Designing a minibinder against a PB1 domain

A tyrosine sits on one of the strands of our target, a PB1 domain-containing protein from bony vertebrates, with lysines, arginines and glutamates around it. The starting design, an 80-residue helical minibinder, is modelled against this patch. Every structure and binding effect here is computed, and none of these binders has been made or tested.

The target: MSRHQRTPLKNEETMVEVKSKFEAEYRRFALKKNGAGGFEEFYQLLQTIHRIPGVDFWLGYADVHGDLLPINNDDNFHKALSSANPLLRIIIQKRVTILSTGGIMCHGRC

The starting binder: PSLLEKLLRVLRNQGLFSDEELEEIRRYVESGRGSLKRVMINALGYGFRNMSVDEQLAYMRRYDPNAPTREELEEILRQQ

A model of the two together, with the target as the first chain:
Amino acid sequence: MSRHQRTPLKNEETMVEVKSKFEAEYRRFALKKNGAGGFEEFYQLLQTIHRIPGVDFWLGYADVHGDLLPINNDDNFHKALSSANPLLRIIIQKRVTILSTGGIMCHGRC
Amino acid sequence: PSLLEKLLRVLRNQGLFSDEELEEIRRYVESGRGSLKRVMINALGYGFRNMSVDEQLAYMRRYDPNAPTREELEEILRQQ
Repeated sequence: MSRHQRTPLKNEETMVEVKSKFEAEYRRFALKKNGAGGFEEFYQLLQTIHRIPGVDFWLGYADVHGDLLPINNDDNFHKALSSANPLLRIIIQKRVTILSTGGIMCHGRC
Repeated sequence: PSLLEKLLRVLRNQGLFSDEELEEIRRYVESGRGSLKRVMINALGYGFRNMSVDEQLAYMRRYDPNAPTREELEEILRQQ
């Protein structure tokens, strides 16, 4: 008996649907997992999709338990894409700017 | 039911928004910070904004037989 095919999953392998939230606005879109690029491209894509060019923000996703995890580099971005089930839930929060009178932000790396 | 209620029901029946998220969307629209058109074209699904009107009607009716009528959909699309 020949082995029949498997039903392909969703698609071609590597599409991830995203539900992205900024304040109370939600946007839905799809990414190719293998062609999505890295964190910087994703960050800029979110600025375009949500129409917030130049806005600095914190970026995270909800895992299967509902815990919010950060996305701030290529590794955790690709982990977020792999975690989608069925949907990657992205949360965008405008960053709270730390007041840097006196150069506090320079203490460690300067 | 209002157009906002019809749209929220389509979203609920898709199963990708919790009741809490739907209530947040309702308040956003009712406060004037969001609009029915923006909710419809941005939240209903990947590619919804690129569908023809006939495709949009058929898509929404897959989730709710009481989804907006053509006239109602066209009214939402005319919003700013």

That tyrosine is the target's Tyr26, and the binder's Phe17, Glu21 and Ile25 pack against it. Each design below is compared with the current lead, which at first is the starting binder.

1. Does Met60→Gln reduce the binder's predicted affinity? Yes, sharply. Met60, in the binder's fourth helix, has no steady contact with the target, yet with glutamine the complex can't be modelled confidently. Interface contacts don't explain this, though a polar amide may disturb packing within the binder.

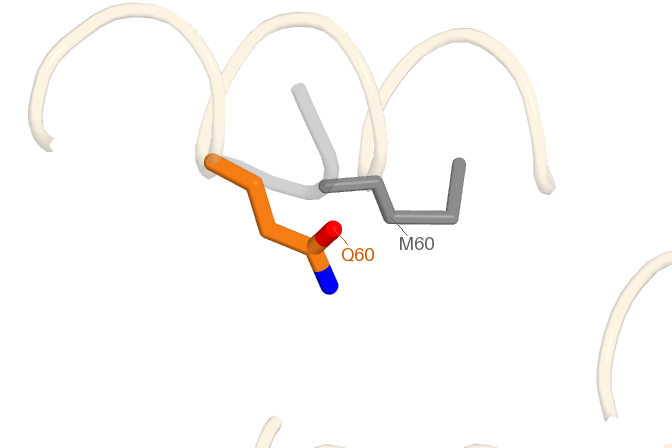
Met60→Gln on the lead's pose, with the old side chain gray and the new one orange; target residues would be blue, but none is near enough. Dashes in these pictures mark polar contacts in a single prediction; only those that persist from model to model count as bonds in the text.

2. Does Phe17→Tyr strengthen predicted binding? Yes, and this becomes the current lead. In the loop after the binder's first helix, phenylalanine packs on the target's Lys19, Tyr26 and Arg28. Tyrosine keeps Lys19 and Tyr26 but leaves Arg28, and the binder's Arg33 loses its salt bridge to the target's Glu23. A hydroxyl may suit these polar surroundings, but no new contact accounts for the gain.

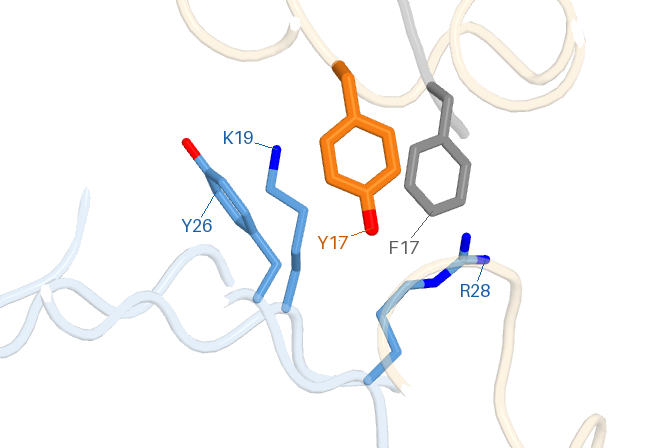
Phe17→Tyr beside the target's Lys19, Tyr26 and Arg28.

3. Would Ile25→Val be a step backward? Yes, a big one in the model. Isoleucine reaches from the binder's second helix to the target's Tyr26, and the valine design has no reliable placement. Valine is one carbon shorter, which may leave a gap against the ring.

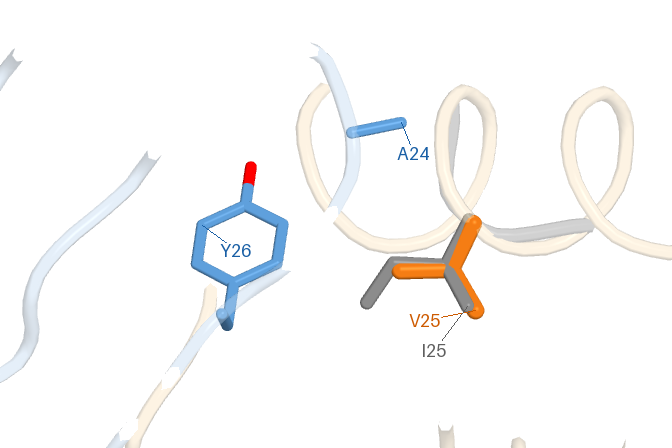
Ile25→Val on the lead's pose, near the target's Ala24 and Tyr26.

4. What is the expected effect of Leu16→Thr? Much weaker binding. This loop leucine packs on the target's Leu87 while its backbone hydrogen-bonds to Lys19 and Arg89. With threonine, the docking becomes uncertain. A small, polar side chain that branches next to the backbone is probably a poor substitute in that hydrophobic contact.

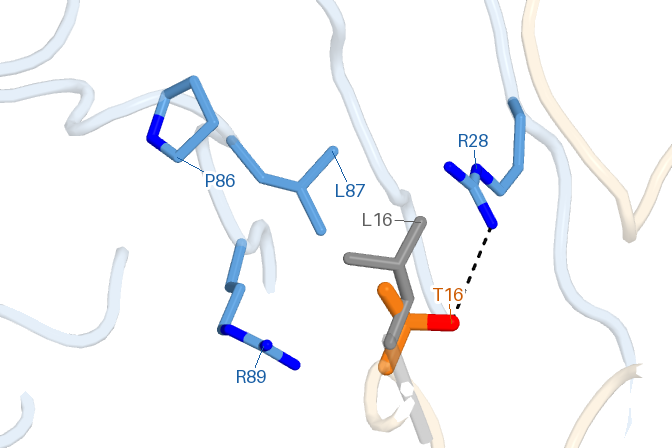
Leu16→Thr near the target's Arg28, Pro86, Leu87 and Arg89.

5. Does Leu44→Ala make a stronger or weaker binder? Weaker, by prediction. Both residues, in the binder's third helix, make the same backbone hydrogen bond to the target's Arg28, so the contacts offer no explanation. Leucine's bulk may help support the helix.

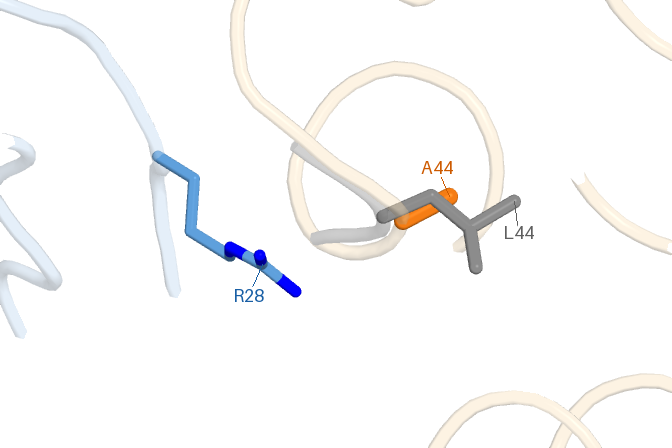
Leu44→Ala by the target's Arg28, with the old binder laid onto the new pose.

6. Does Arg62→Lys lower the modelled affinity? No, affinity seems to rise, and the edit joins Tyr17 in the current lead. Neither residue, in the binder's fourth helix, steadily touches the target, and the charge stays positive. Elsewhere, the binder's Tyr46 starts packing on the target's Glu17, so the benefit may be indirect.

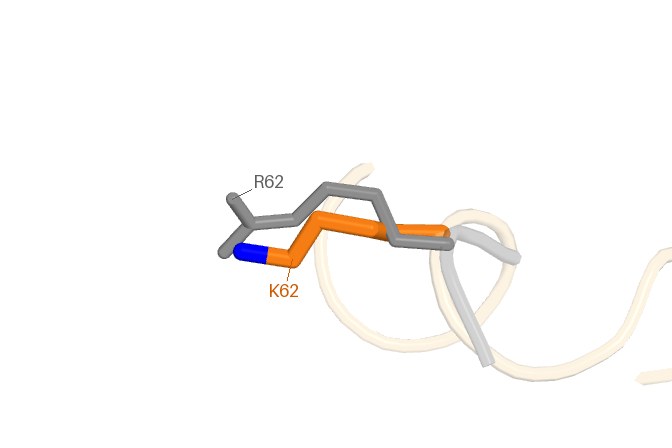
Arg62→Lys, with no target residue close enough to draw.

7. Is Phe48→Asp predicted to tighten binding? No, binding gets far weaker. Phe48 lies in the loop after the binder's third helix, without a lasting target contact, and the aspartate design finds no convincing pose. Trading a large hydrophobic ring for a small charged group may unsettle the loop.

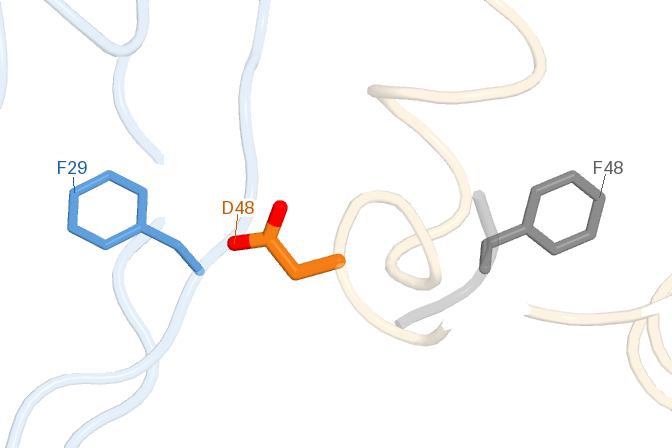
Phe48→Asp on the lead's pose, near the target's Phe29.

8. Would Tyr17→Trp with Tyr28→Asn set the binder back? Yes, the prediction worsens greatly. The binder's Tyr17 rests on the target's Lys19 and Tyr26, and its second-helix Tyr28 on Ala24 and Glu25. After both edits, its position is in doubt. Tryptophan may be too bulky or asparagine too small, but their effects can't be separated.

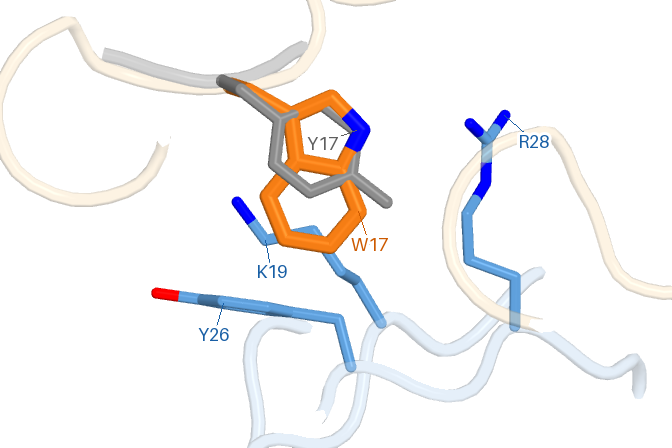
Tyr17→Trp on the lead's pose, with the target's Lys19, Tyr26 and Arg28.

9. What should we expect from Tyr17→Ala? A steep drop in predicted binding, with no trustworthy model of the complex. Alanine removes the ring that lies against the target's Lys19 and Tyr26. Because it is the only edit, this is good evidence that the ring matters.

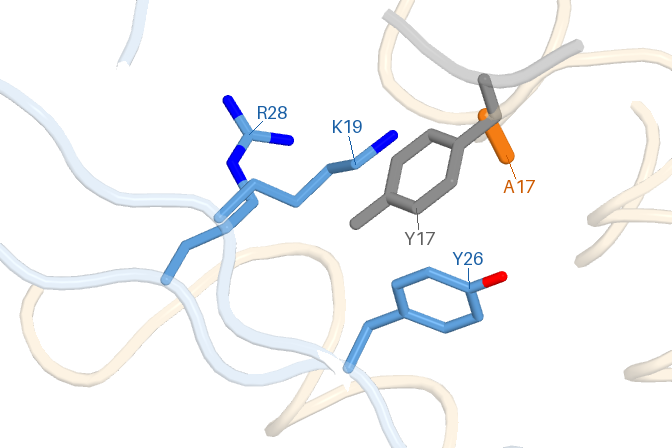
Tyr17→Ala on the lead's pose, facing the target's Lys19, Tyr26 and Arg28.

10. With Tyr17→Glu and Asn42→Trp, is the binder stronger or weaker? Far weaker in the calculation, which can't place it with confidence. Glutamate could in principle pair with the target's Lys19, but it gives up the ring. In the third helix, tryptophan replaces a compact amide that packs on and hydrogen-bonds to the target's Arg27. Either edit could be responsible.

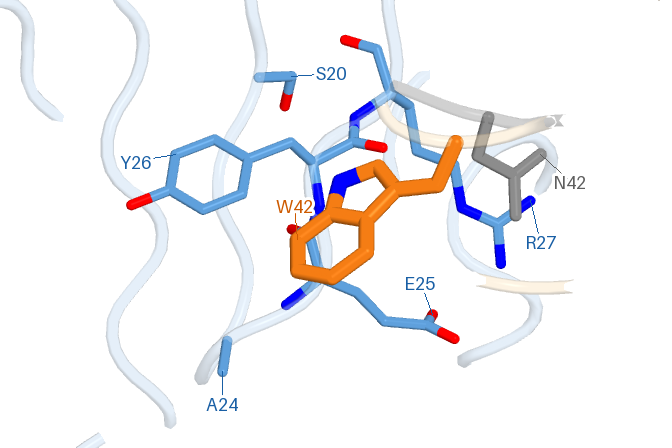
Asn42→Trp on the lead's pose, near the target's Ser20 and the stretch from Ala24 to Arg27.

11. Do Leu16→Phe and Ser31→Ala reduce predicted affinity? Yes, by a lot. Phe16 keeps the packing on the target's Leu87 and the backbone bond to Lys19, adds packing on Arg28, and loses the bond to Arg89. Position 31, in the binder's second helix, has no steady target contact before or after. The ring may fit awkwardly, though the serine edit could also contribute.

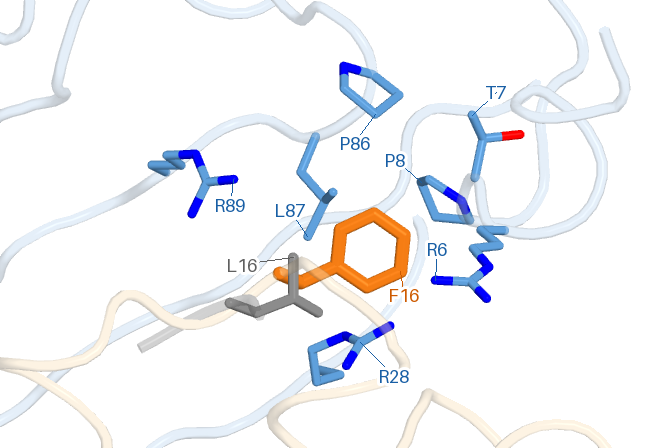
Leu16→Phe among target residues including Arg28, Leu87 and Arg89.

12. Does Glu21→Met improve modelled binding? No, it weakens it severely. From the binder's second helix, Glu21 forms a salt bridge with the target's Lys19 and packs on Tyr26. Methionine could supply packing but has no charge, which may be why this design has no dependable pose.

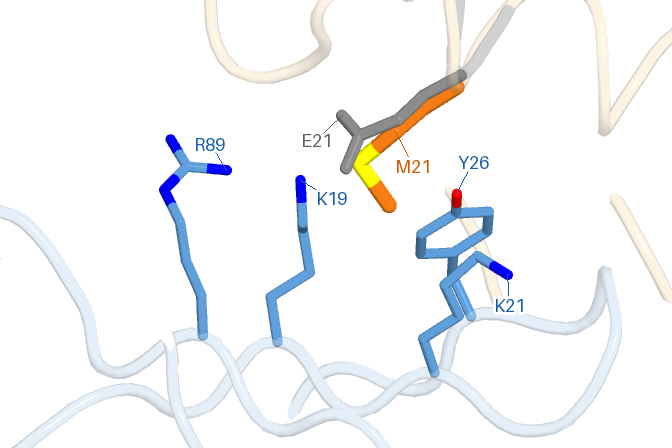
Glu21→Met on the lead's pose, with the target's Lys19, Lys21, Tyr26 and Arg89.

13. Would Arg49→Glu be a step in the wrong direction? Yes, predicted binding worsens. The binder's loop residue Arg49 sits near the target's Arg27 and Arg51, so reversing its charge looks attractive on paper. Glutamate removes that like-charge pairing but makes no steady contact of its own, and the reason for the loss is unclear.

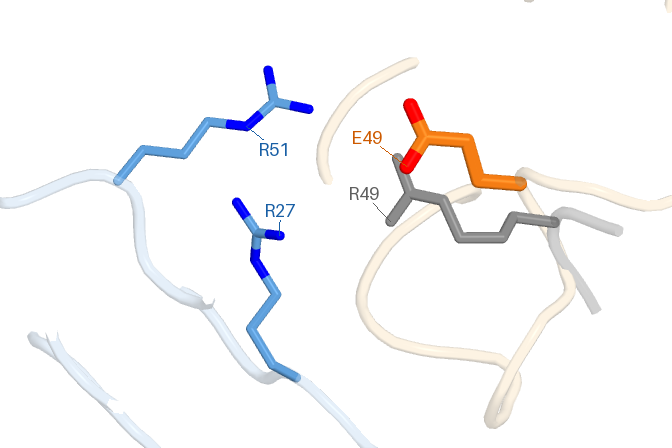
Arg49→Glu near the target's Arg27 and Arg51.

14. What is the likely effect of Tyr17→Val with Leu44→Val? Binding is expected to fall a long way, and the binder's placement becomes unreliable. The ring against the target's Lys19 and Tyr26 is gone, and the residue whose backbone bonds to Arg28 shrinks. This agrees with the alanine edits at both positions, without showing which matters more here.

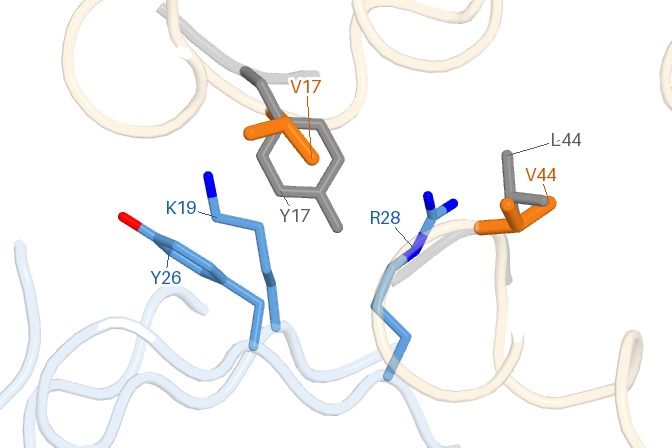
Tyr17→Val and Leu44→Val on the lead's pose, with the target's Lys19, Tyr26 and Arg28.

15. Does Arg49→Thr give a stronger or weaker binder? A much weaker one, as modelled. Like glutamate, threonine takes the positive charge away from the target's Arg27 and Arg51 and forms no stable contact. Since both replacements lose ground, arginine may help the binder's loop in a way the contacts don't reveal.

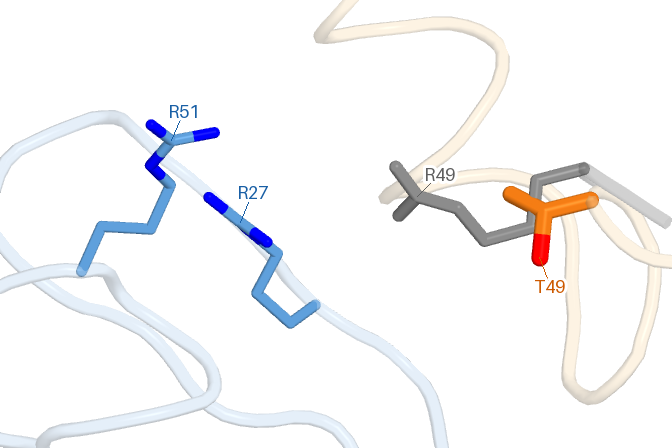
Arg49→Thr beside the target's Arg27 and Arg51.

16. Does Leu16→Ile cost the binder affinity? Yes, predicted affinity decreases. The backbone bonds to the target's Lys19 and Arg89 survive, but the side chain packs on Lys19 instead of Leu87. The binder's Tyr46 also leaves the target's Glu17, and its Arg49 is no longer close to Arg27. Taken with threonine and phenylalanine, this suggests that leucine's shape matters as well as its greasiness.

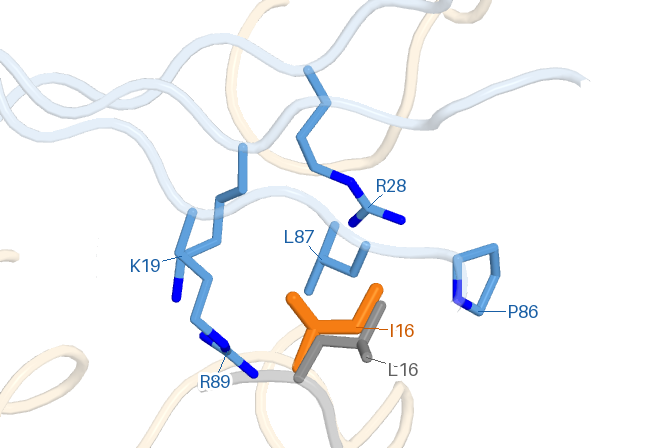
Leu16→Ile among target residues including Lys19, Leu87 and Arg89.

17. Do Glu21→Pro and Glu24→Ser strengthen computed binding? No, it gets far weaker, and no clear pose emerges. These second-helix glutamates pair with the target's Lys19 and Lys21, respectively, and both touch Tyr26. The edits remove both charges, and proline may also distort the helix, so no single cause can be picked out.

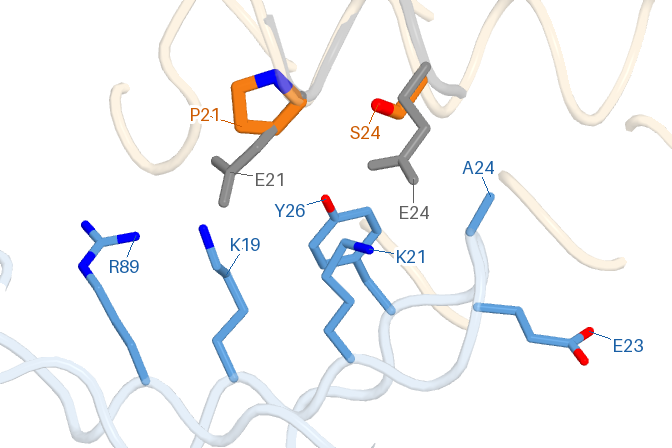
Glu21→Pro and Glu24→Ser on the lead's pose, near target residues including Lys19, Lys21 and Tyr26.

18. Would Leu7→Phe with Phe48→Asp be a step backward? No, it is a large predicted step forward, and both edits enter the current lead. Position 7, in the binder's first helix, has no steady target contact either way, but the backbone of Asp48 now hydrogen-bonds to the target's Arg51. The pose shifts: the binder's Leu16, Tyr28 and Arg38 gain packing on the target's Arg28, Glu23 and Glu25, respectively. Its Gln14, Leu16 and Glu24 give up hydrogen bonds to Arg28, Arg89 and Tyr26. Asp48 alone fared badly in design 7, so Phe7 evidently matters, perhaps by restoring hydrophobic bulk within the binder. Phe7 is never tried alone.

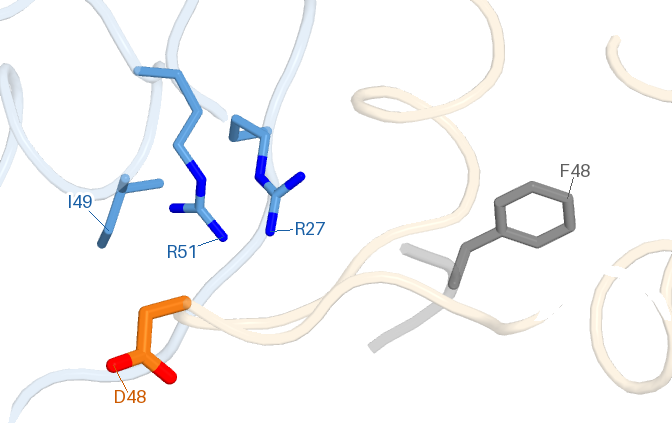
Phe48→Asp near the target's Arg27, Ile49 and Arg51, with the old binder laid onto the new pose.

19. What is Arg38→Asp expected to do? Diminish binding greatly. From the binder's third helix, Arg38 packs on the target's Glu25, forms a salt bridge with it, and hydrogen-bonds to the backbone of His50. Aspartate keeps none of this, and the bond from the binder's Asp48 to Arg51 also disappears. A short acid probably lacks both the reach and the charge for this spot.

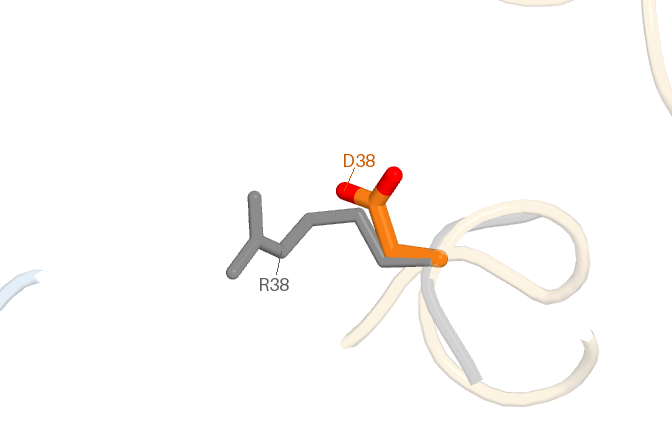
Arg38→Asp, with the old binder laid onto the new pose and no target residue close enough to draw.

Design 18 is the best overall, carrying Leu7→Phe, Phe17→Tyr, Phe48→Asp and Arg62→Lys. It is predicted to bind far better than the starting design, and its interface is modelled with confidence.

The final binder: PSLLEKFLRVLRNQGLYSDEELEEIRRYVESGRGSLKRVMINALGYGDRNMSVDEQLAYMRKYDPNAPTREELEEILRQQ

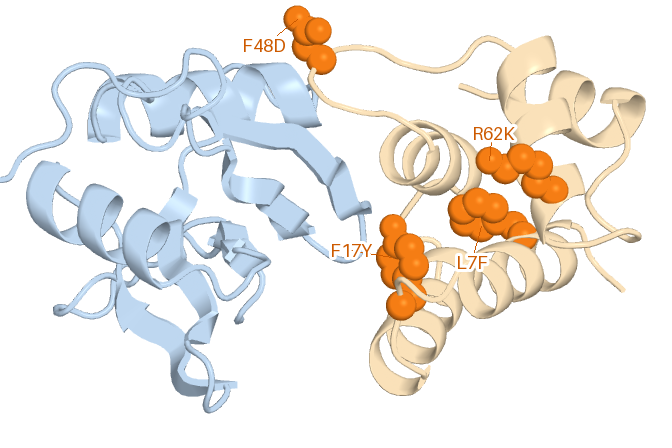
The final complex, with the target pale blue, the binder pale orange and the changed side chains as orange spheres.

So what does this target want? Around its Tyr26 and Lys19, the predictions favor a binder with tyrosine at 17, isoleucine at 25 and leucine at 16. They also favor matched charges: the binder's Glu21 with the target's Lys19, and its Arg38 with Glu25. The binder's Glu24 pairs with Lys21, its Tyr28 covers Glu23 to Glu25, and its Asn42 holds Arg27, though these are only edited in pairs.

The binder's loop from Tyr46 to Asn50 completes the modelled interface. Tyr46 lies on the target's Glu17, Arg28 and Phe29, while the rest hydrogen-bonds to Arg27, Arg28 and Arg51, mostly through its backbone. The predictions favor aspartate at 48 only alongside Phe7, and they prefer arginine at 49 despite the nearby positive charges.

They argue against removing the ring at 17, trimming Ile25 or Leu44, reshaping Leu16, or dropping the charge at 21 or reversing it at 38. They also favor keeping Met60 and using lysine at 62, so binder positions away from the target deserve care too.